Substitutions in a minibinder against heat shock protein HslJ

This site on HslJ, a heat shock protein from Rhodobacterales, posed a mixed chemical problem. A binder had to satisfy the backbone hydrogen-bonding groups of an exposed strand, cover a neighboring patch of phenylalanine, glycine and alanine, and accommodate the lysines and arginines around them.

Target sequence: MKQLALIALILLAACKDETISGYAEDGAVWQLESINGAAFKARATLTFPQPGKIAGSGPCNRYFGKQTAPYPWFSVDGVASTKRACPDMRAESVFFESLRKMTLSEATGATLILSNDAGDQMIFKTSE

Starting binder, 83 residues: SKEEIFEITIKGYTIRGVRELLEKDGDNAIYNLYLYVTDPEGKEKVYKKRVSTFEQAVETVYDVLKNFMTKKEADEKARFVLN

Predicted structure:
Amino acid sequence: MKQLALIALILLAACKDETISGYAEDGAVWQLESINGAAFKARATLTFPQPGKIAGSGPCNRYFGKQTAPYPWFSVDGVASTKRACPDMRAESVFFESLRKMTLSEATGATLILSNDAGDQMIFKTSE
Amino acid sequence: SKEEIFEITIKGYTIRGVRELLEKDGDNAIYNLYLYVTDPEGKEKVYKKRVSTFEQAVETVYDVLKNFMTKKEADEKARFVLN
């Protein structure tokens, strides 16, 4: 009886969300501030709507994909995006290209930092 | 004229959706929907389907995507990129 209850509690704990969505502030909308130290001159956002998922808006288009790496690792795949033209398409290309290269994440309060071993870095902020 | 309307990247593959208007009659339109699938080595295949409704377009995209992901994910992404 007690051993089965203890095993059940251990199994429930092992099912928790290990991806960044379990460590980032719930409902946060992360707005991109900079890439590699340079201010990002357009609007781009990132959210973790569910465990294993990533979604948001580039400057021109919406996107949705998978992020299944355990925190603090980061890996985006399966990204689907619309392809509407707008004046900020170059910035959008840079946004998506940078996002695909990130392998590490750090969520600390209102700051989200994505990075990789090549020294690339994206800094996001949220007010919530 | 042809218009690229979406892109999906998965497992090193790139799937680009391109729409070509064939006929427009008031609120009704008929398109060719092309799906360009590029593998990690750069080899490309093209799938083409004539569509006149949102659901026909969704089915066309779904039929390609289900080879790369679960059926649930394929339906979800097909609807997302087509609105």
């Amino acid at each position: 009886m007690k051993q089965l209850a203890l095993i059940a509690l251990i199994l429930l704990a092992a099912c928790k969300d290990e991806t960044i969505s379990g460590y980032a502030e719930d409902g946060a909308v992360w707005q991109l501030e900079s890439i590699n130290g340079a201010a990002f001159k357009a609007r781009a956002t990132l959210t973790f709507p569910q465990p294993g998922k990533i979604a948001g808006s580039g400057p021109c288009n919406r996107y949705f994909g998978k992020q299944t790496a355990p925190y603090p690792w980061f890996s985006v795949d399966g990204v689907a995006s619309t392809k509407r033209a707008c004046p900020d398409m170059r910035a959008e290309s840079v946004f998506f290209e940078s996002l695909r290269k990130m392998t590490l994440s750090e969520a600390t309060g209102a700051t989200l930092i994505l990075s990789n071993d090549a020294g690339d870095q994206m800094i996001f902020k949220t007010s919530e | 004229s042809k218009e690229e309307i979406f892109e999906i990247t998965i497992k090193g593959y790139t799937i680009r959706g391109v729409r070509e208007l064939l006929e427009k009659d008031g609120d009704n339109a008929i398109y060719n929907l092309y799906l360009y699938v590029t593998d990690p080595e750069g080899k490309e295949k093209v799938y083409k389907k004539r569509v006149s409704t949102f659901e026909q377009a969704v089915e066309t995209v779904y039929d390609v995507l289900k080879n790369f992901m679960t059926k649930k994910e394929a339906d979800e992404k097909a609807r997302f990129v087509l609105n």

All structures and binding outcomes described here were computed, and none was measured. In the starting model, the binder's first strand paired with the target backbone at Gly78, Val79, Ser81 and Lys83. Its second helix lay over target Phe64 and Ala80 and formed salt bridges with target Lys53 and Lys66. Each mutant was made from, and compared with, the best design so far, called the template. Substitutions always refer to the binder.

1. Phe80Tyr was computed to be neutral and was not kept. In the second helix, Phe80 lay against target Arg62, Tyr63, Phe64 and Ala80, with a backbone hydrogen bond to Arg62. Tyrosine preserved most of this, adding a hydrogen bond to the Tyr63 backbone but losing the Ala80 contact. The gain and loss may have offset each other.

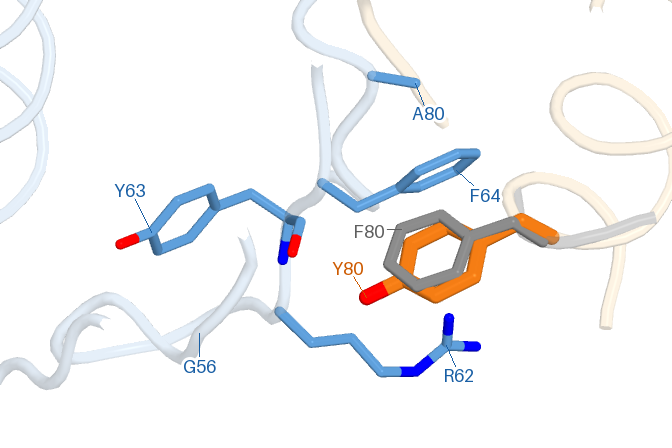
Phe80Tyr is shown with the old side chain in gray, the new one in orange, and target Gly56, Arg62, Tyr63, Phe64 and Ala80 in blue. Dashes in these pictures mark polar contacts in a single prediction; only those that persist from model to model count as bonds in the text.

2. Glu4Lys was computed to be unfavorable. Glu4, early in the first strand, had rested against target Lys83, whereas the mutant could not be placed reliably on the target. Repulsion between two neighboring lysines was a plausible cause. The template kept its glutamate.

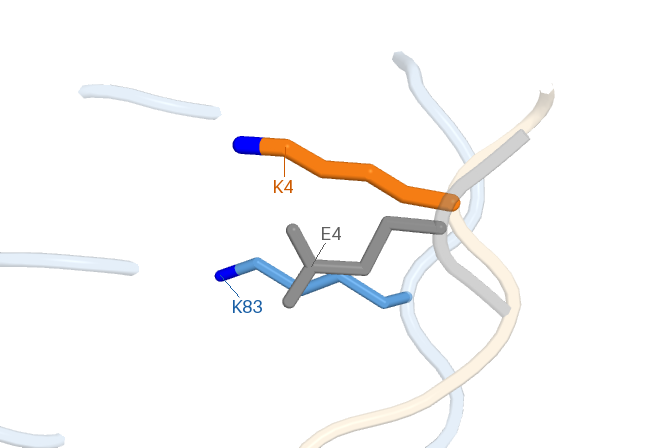
Glu4Lys is shown beside target Lys83.

3. The double mutant Glu7Ser+Glu73Gln was computed to be unfavorable and was dropped. Glu7 in the first strand had formed a salt bridge with target Lys83, and Glu73 in the second helix another with target Lys66. No dependable model of the complex emerged. Removing two negative charges may have reduced attraction to this basic surface, but the two effects could not be separated.

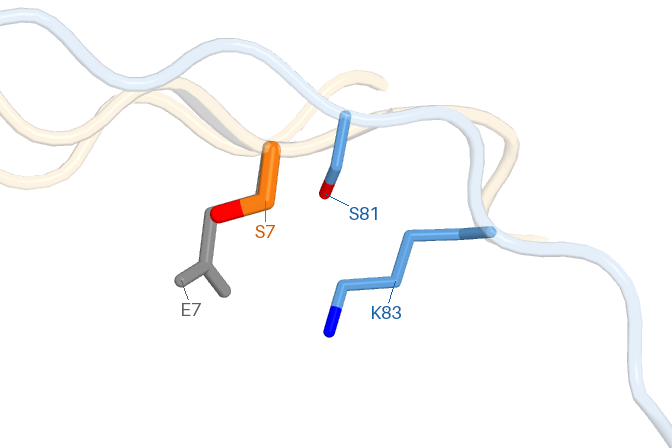
Glu7Ser is shown with target Ser81 and Lys83.

4. For Glu76Val, the computed effect was negligible, and the template stayed as it was. This second-helix glutamate had formed a salt bridge with target Lys53 and touched target Phe64, while valine kept only the Phe64 contact. The salt bridge therefore seemed dispensable, perhaps because a nonpolar side chain beside the aromatic ring made up for it.

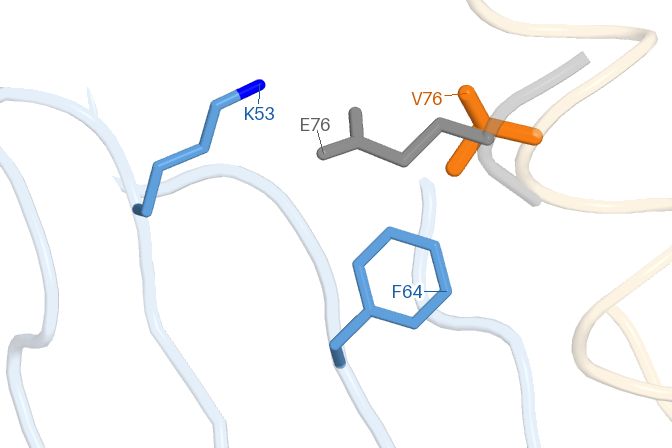
Glu76Val is shown with target Lys53 and Phe64.

5. Glu73Leu+Phe80Tyr was computed to be strongly unfavorable and was discarded. Leucine could not replace the salt bridge from Glu73 to target Lys66, and the mutant's binding mode was uncertain. Since Phe80Tyr alone had changed little, Glu73Leu was the likelier cause, although an effect of the combination remained possible.

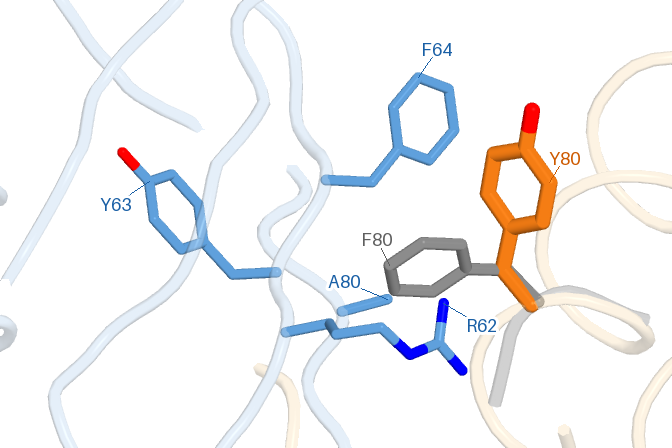
Phe80Tyr is shown overlaid on the template's pose, with target Arg62, Tyr63, Phe64 and Ala80.

6. Thr9Ile was computed to be favorable, and this mutant became the template. Thr9 in the first strand had made backbone hydrogen bonds with target Gly78 and Val79. Isoleucine retained them and also reached Arg100 in a target helix. Both residues are beta-branched and suit a strand, so the gain probably came from the larger nonpolar side chain resting against the arginine.

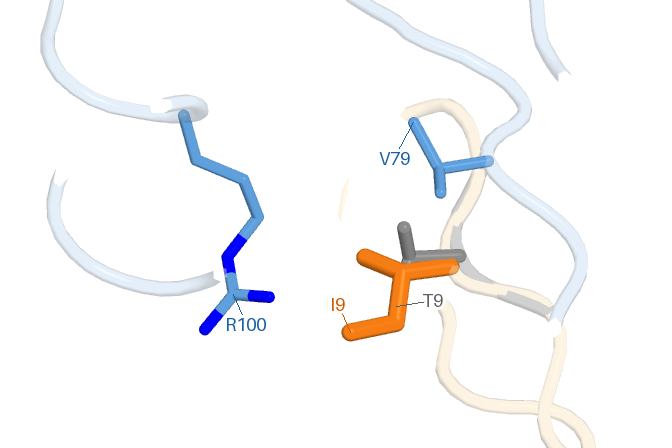
Thr9Ile is shown with target Val79 and Arg100.

7. Together, Phe6Met+Glu73Ile were computed to be strongly unfavorable, so neither was carried forward. In the template, first-strand Phe6 only grazed target Ser81, Thr82 and Lys83, while Glu73 lay against target Lys66. The mutant had no trustworthy modelled position. Either substitution could have been responsible, although the result resembled those of the earlier pairs that removed Glu73.

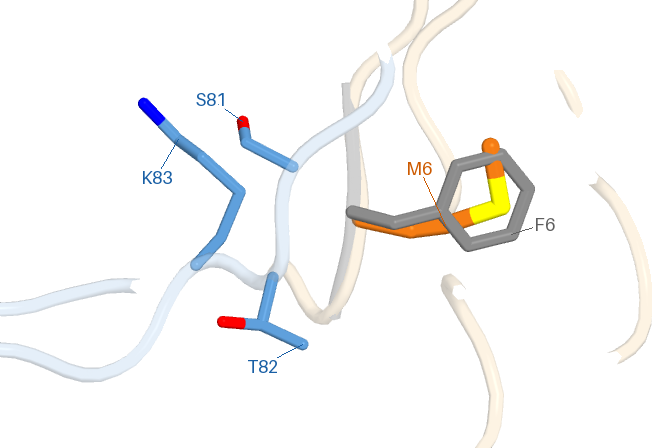
Phe6Met is shown with target Ser81, Thr82 and Lys83.

8. Glu7Tyr was computed to be unfavorable by a wide margin and was rejected. Like glutamate, tyrosine paired with the backbone of target Ser81 and touched target Lys83, and it added packing against Ser81. Elsewhere, binder Glu4 gained a salt bridge with Lys83, and binder Phe80 regained a contact with target Ala80 that the current template lacked. These added contacts did not explain the decline.

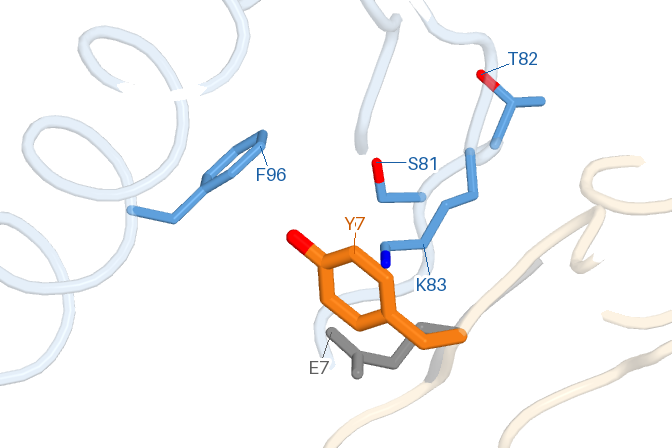
Glu7Tyr is shown with target Ser81, Thr82, Lys83 and Phe96.

9. Ile30Thr was computed to make little difference and was not retained. Neither residue at this third-strand position made a consistent contact with the target, which probably explained why a smaller, more polar side chain was tolerated.

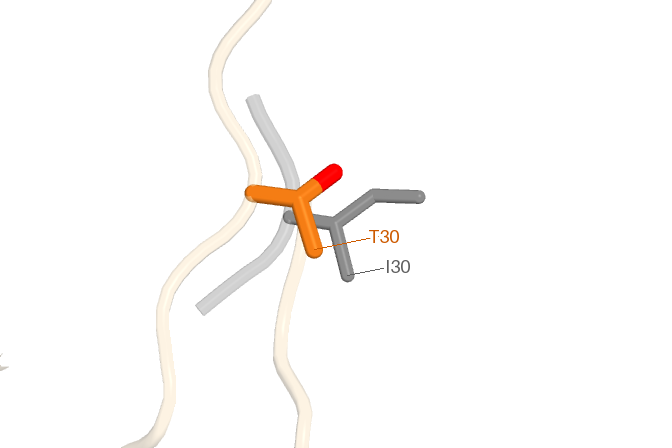
Ile30Thr is shown with no target residue near enough to draw.

10. The pair Val18Thr+Lys72Glu was computed to be favorable, and both substitutions entered the template. Position 18 lay in the second strand and position 72 in the second helix. Neither touched the target consistently before or after, so contacts offered no explanation. A more negative binder may have suited the basic site, or the binder's own fold may have benefited, but neither substitution was tested alone.

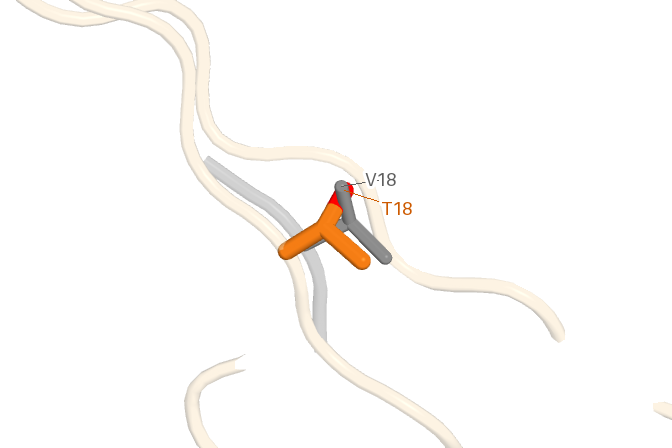
Val18Thr is shown with no target residue within drawing range.

11. Lys77Tyr, computed to be strongly favorable, was added to the template. Lys77 in the second helix had lain across target Phe64, Gly78 and Ala80. Tyrosine covered the same residues and made a hydrogen bond to the Gly78 backbone, which lysine had made in the starting design but not in the latest template. Nearby, binder Phe80 gained contact with Ala80 as binder Val81 lost it, and binder Asn83 gained a backbone hydrogen bond to target Arg62. A flat ring with a polar tip probably fitted this patch better than a flexible, charged chain.

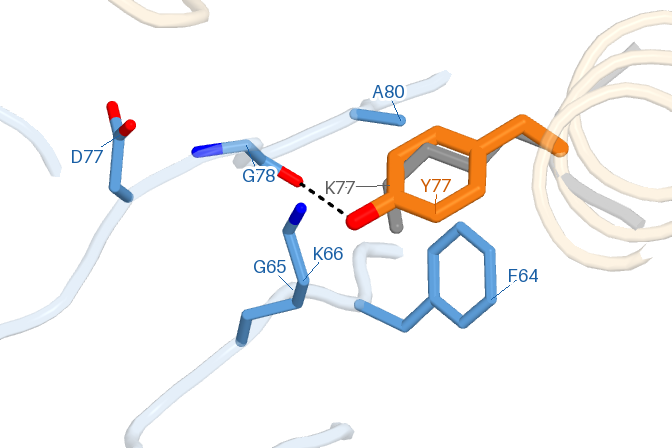
Lys77Tyr is shown with target Phe64, Gly65, Lys66, Asp77, Gly78 and Ala80.

12. Phe6Gln had a large unfavorable computed effect and was set aside. Although Phe6 made only glancing contact with target Ser81, Thr82 and Lys83, replacing it left no reliable model of the complex. Such light contacts did not account for the loss. The ring may instead have helped hold the binder's first strand in shape for pairing.

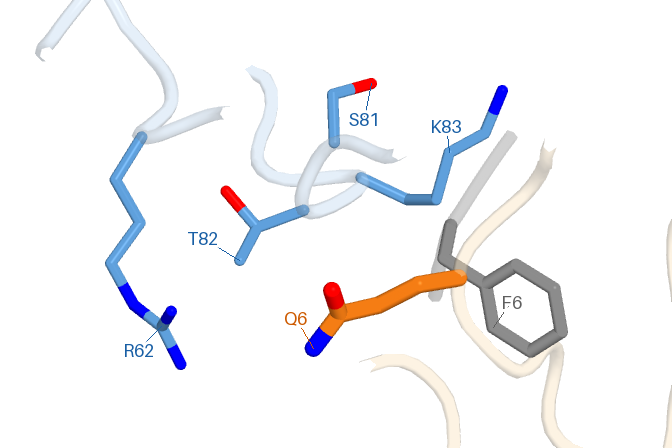
Phe6Gln is shown with target Arg62, Ser81, Thr82 and Lys83.

13. Ile8Met was computed to be unfavorable, leaving the template unchanged. Ile8 in the first strand had rested on target Ala80, and methionine reached target Val79 as well. Binder Glu7 regained its salt bridge with target Lys83, but binder Phe80 lost contact with Ala80. A longer side chain without beta-branching may have disturbed the fit of strand and helix around that alanine.

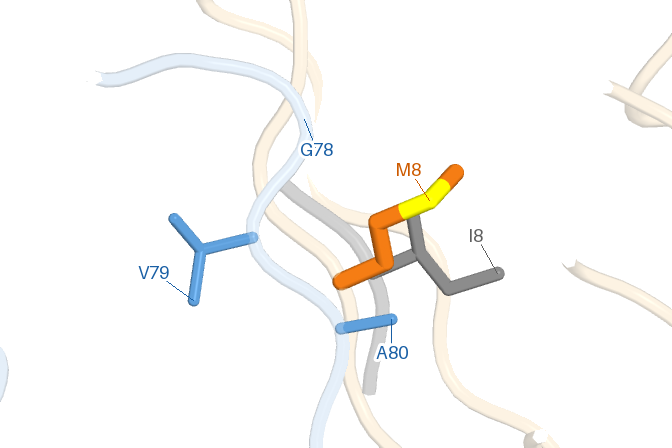
Ile8Met is shown with target Gly78, Val79 and Ala80.

14. At the same position, Ile8Phe was computed to be strongly unfavorable and was not kept. The ring extended the contact from target Ala80 to Gly78 and Val79, and the salt bridge from binder Glu7 to target Lys83 returned. However, binder Ile9 lost target Arg100, and binder Lys11 and Asn83 lost their backbone hydrogen bonds to target Asp77 and Arg62, respectively. The bulky ring seemed to disrupt the surrounding interface more than methionine had.

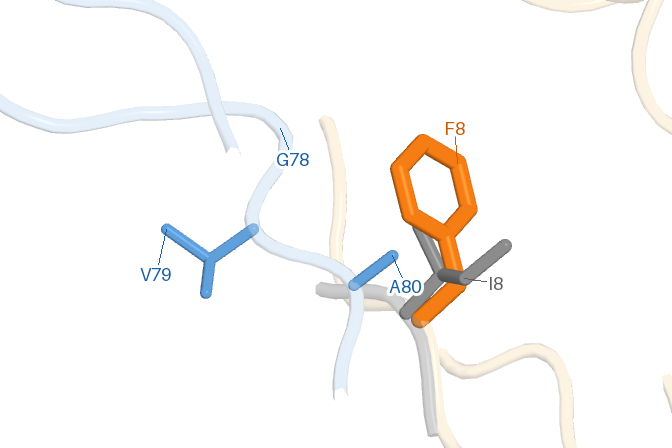
Ile8Phe is shown with target Gly78, Val79 and Ala80.

15. Phe6Glu was computed to be highly unfavorable, so phenylalanine stayed. The ring had only brushed target Ser81, Thr82 and Lys83, yet the mutant could not be positioned with confidence. Because uncharged glutamine had also fared badly, loss of the hydrophobic ring was a likelier explanation than the new charge alone.

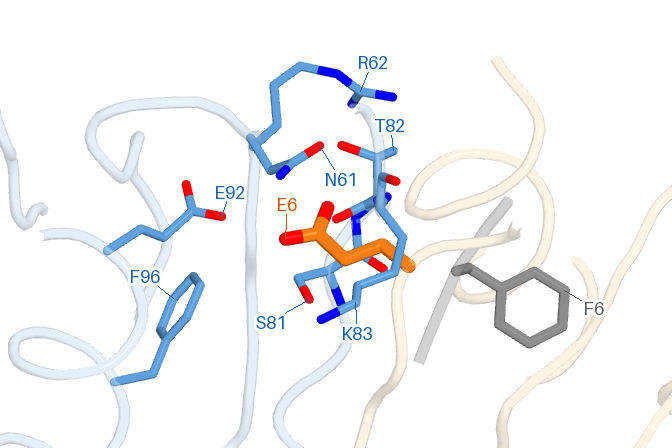
Phe6Glu is shown overlaid on the template's pose, with target Asn61, Arg62, Ser81, Thr82, Lys83, Glu92 and Phe96.

16. Tyr77Met was computed to be strongly unfavorable, and the template retained tyrosine. Methionine still touched target Phe64 and Ala80 but lost both the packing and the hydrogen bond at target Gly78. Together with the lysine result, this suggested that a flexible chain was a poor substitute whether charged or not, though the roles of the ring and its hydroxyl were not separated.

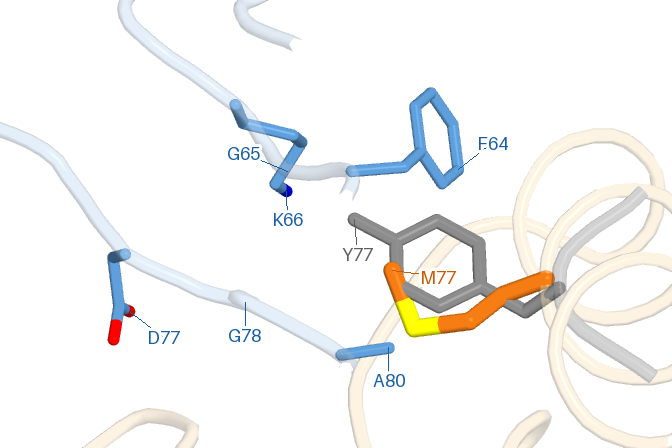
Tyr77Met is shown with target Phe64, Gly65, Lys66, Asp77, Gly78 and Ala80.

The best design was mutant 11, which carried Thr9Ile+Val18Thr+Lys72Glu+Lys77Tyr. It was computed to be far more favorable than the starting binder, and its interface was predicted with confidence.

Final sequence: SKEEIFEIIIKGYTIRGTRELLEKDGDNAIYNLYLYVTDPEGKEKVYKKRVSTFEQAVETVYDVLKNFMTKEEADEYARFVLN

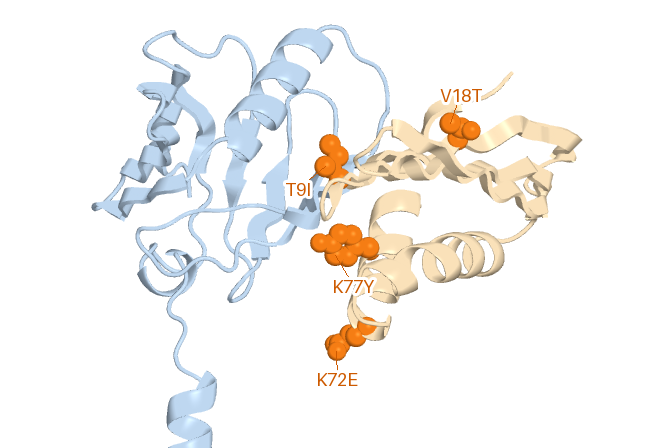
The whole final complex is shown with the target in pale blue, the binder in pale orange, and the side chains that differ from the start as orange spheres.

Overall, the predictions favored a binder strand that paired with the target backbone through positions 5, 7 and 9, followed by a backbone hydrogen bond from Lys11 to target Asp77. Isoleucine was preferred at position 8, against target Ala80, and at position 9, against target Arg100. On the helix, they favored tyrosine at 77, covering target Phe64, Gly78 and Ala80 and hydrogen-bonding to Gly78. Position 80 accepted phenylalanine or tyrosine beside target Arg62, Tyr63 and Phe64, and position 76 accepted glutamate or valine.

The predictions also favored keeping binder Glu4 and Glu7 near target Lys83, and probably Glu73 near target Lys66, although Glu73 was only ever changed in pairs. Val18Thr+Lys72Glu helped without steady target contact. The changes to avoid were a lysine at position 4, a longer or bulkier residue at 8, a flexible chain at 77, and removal of the Phe6 ring despite its slight contact. Additional contacts at positions 7 and 8 did not by themselves improve predicted binding.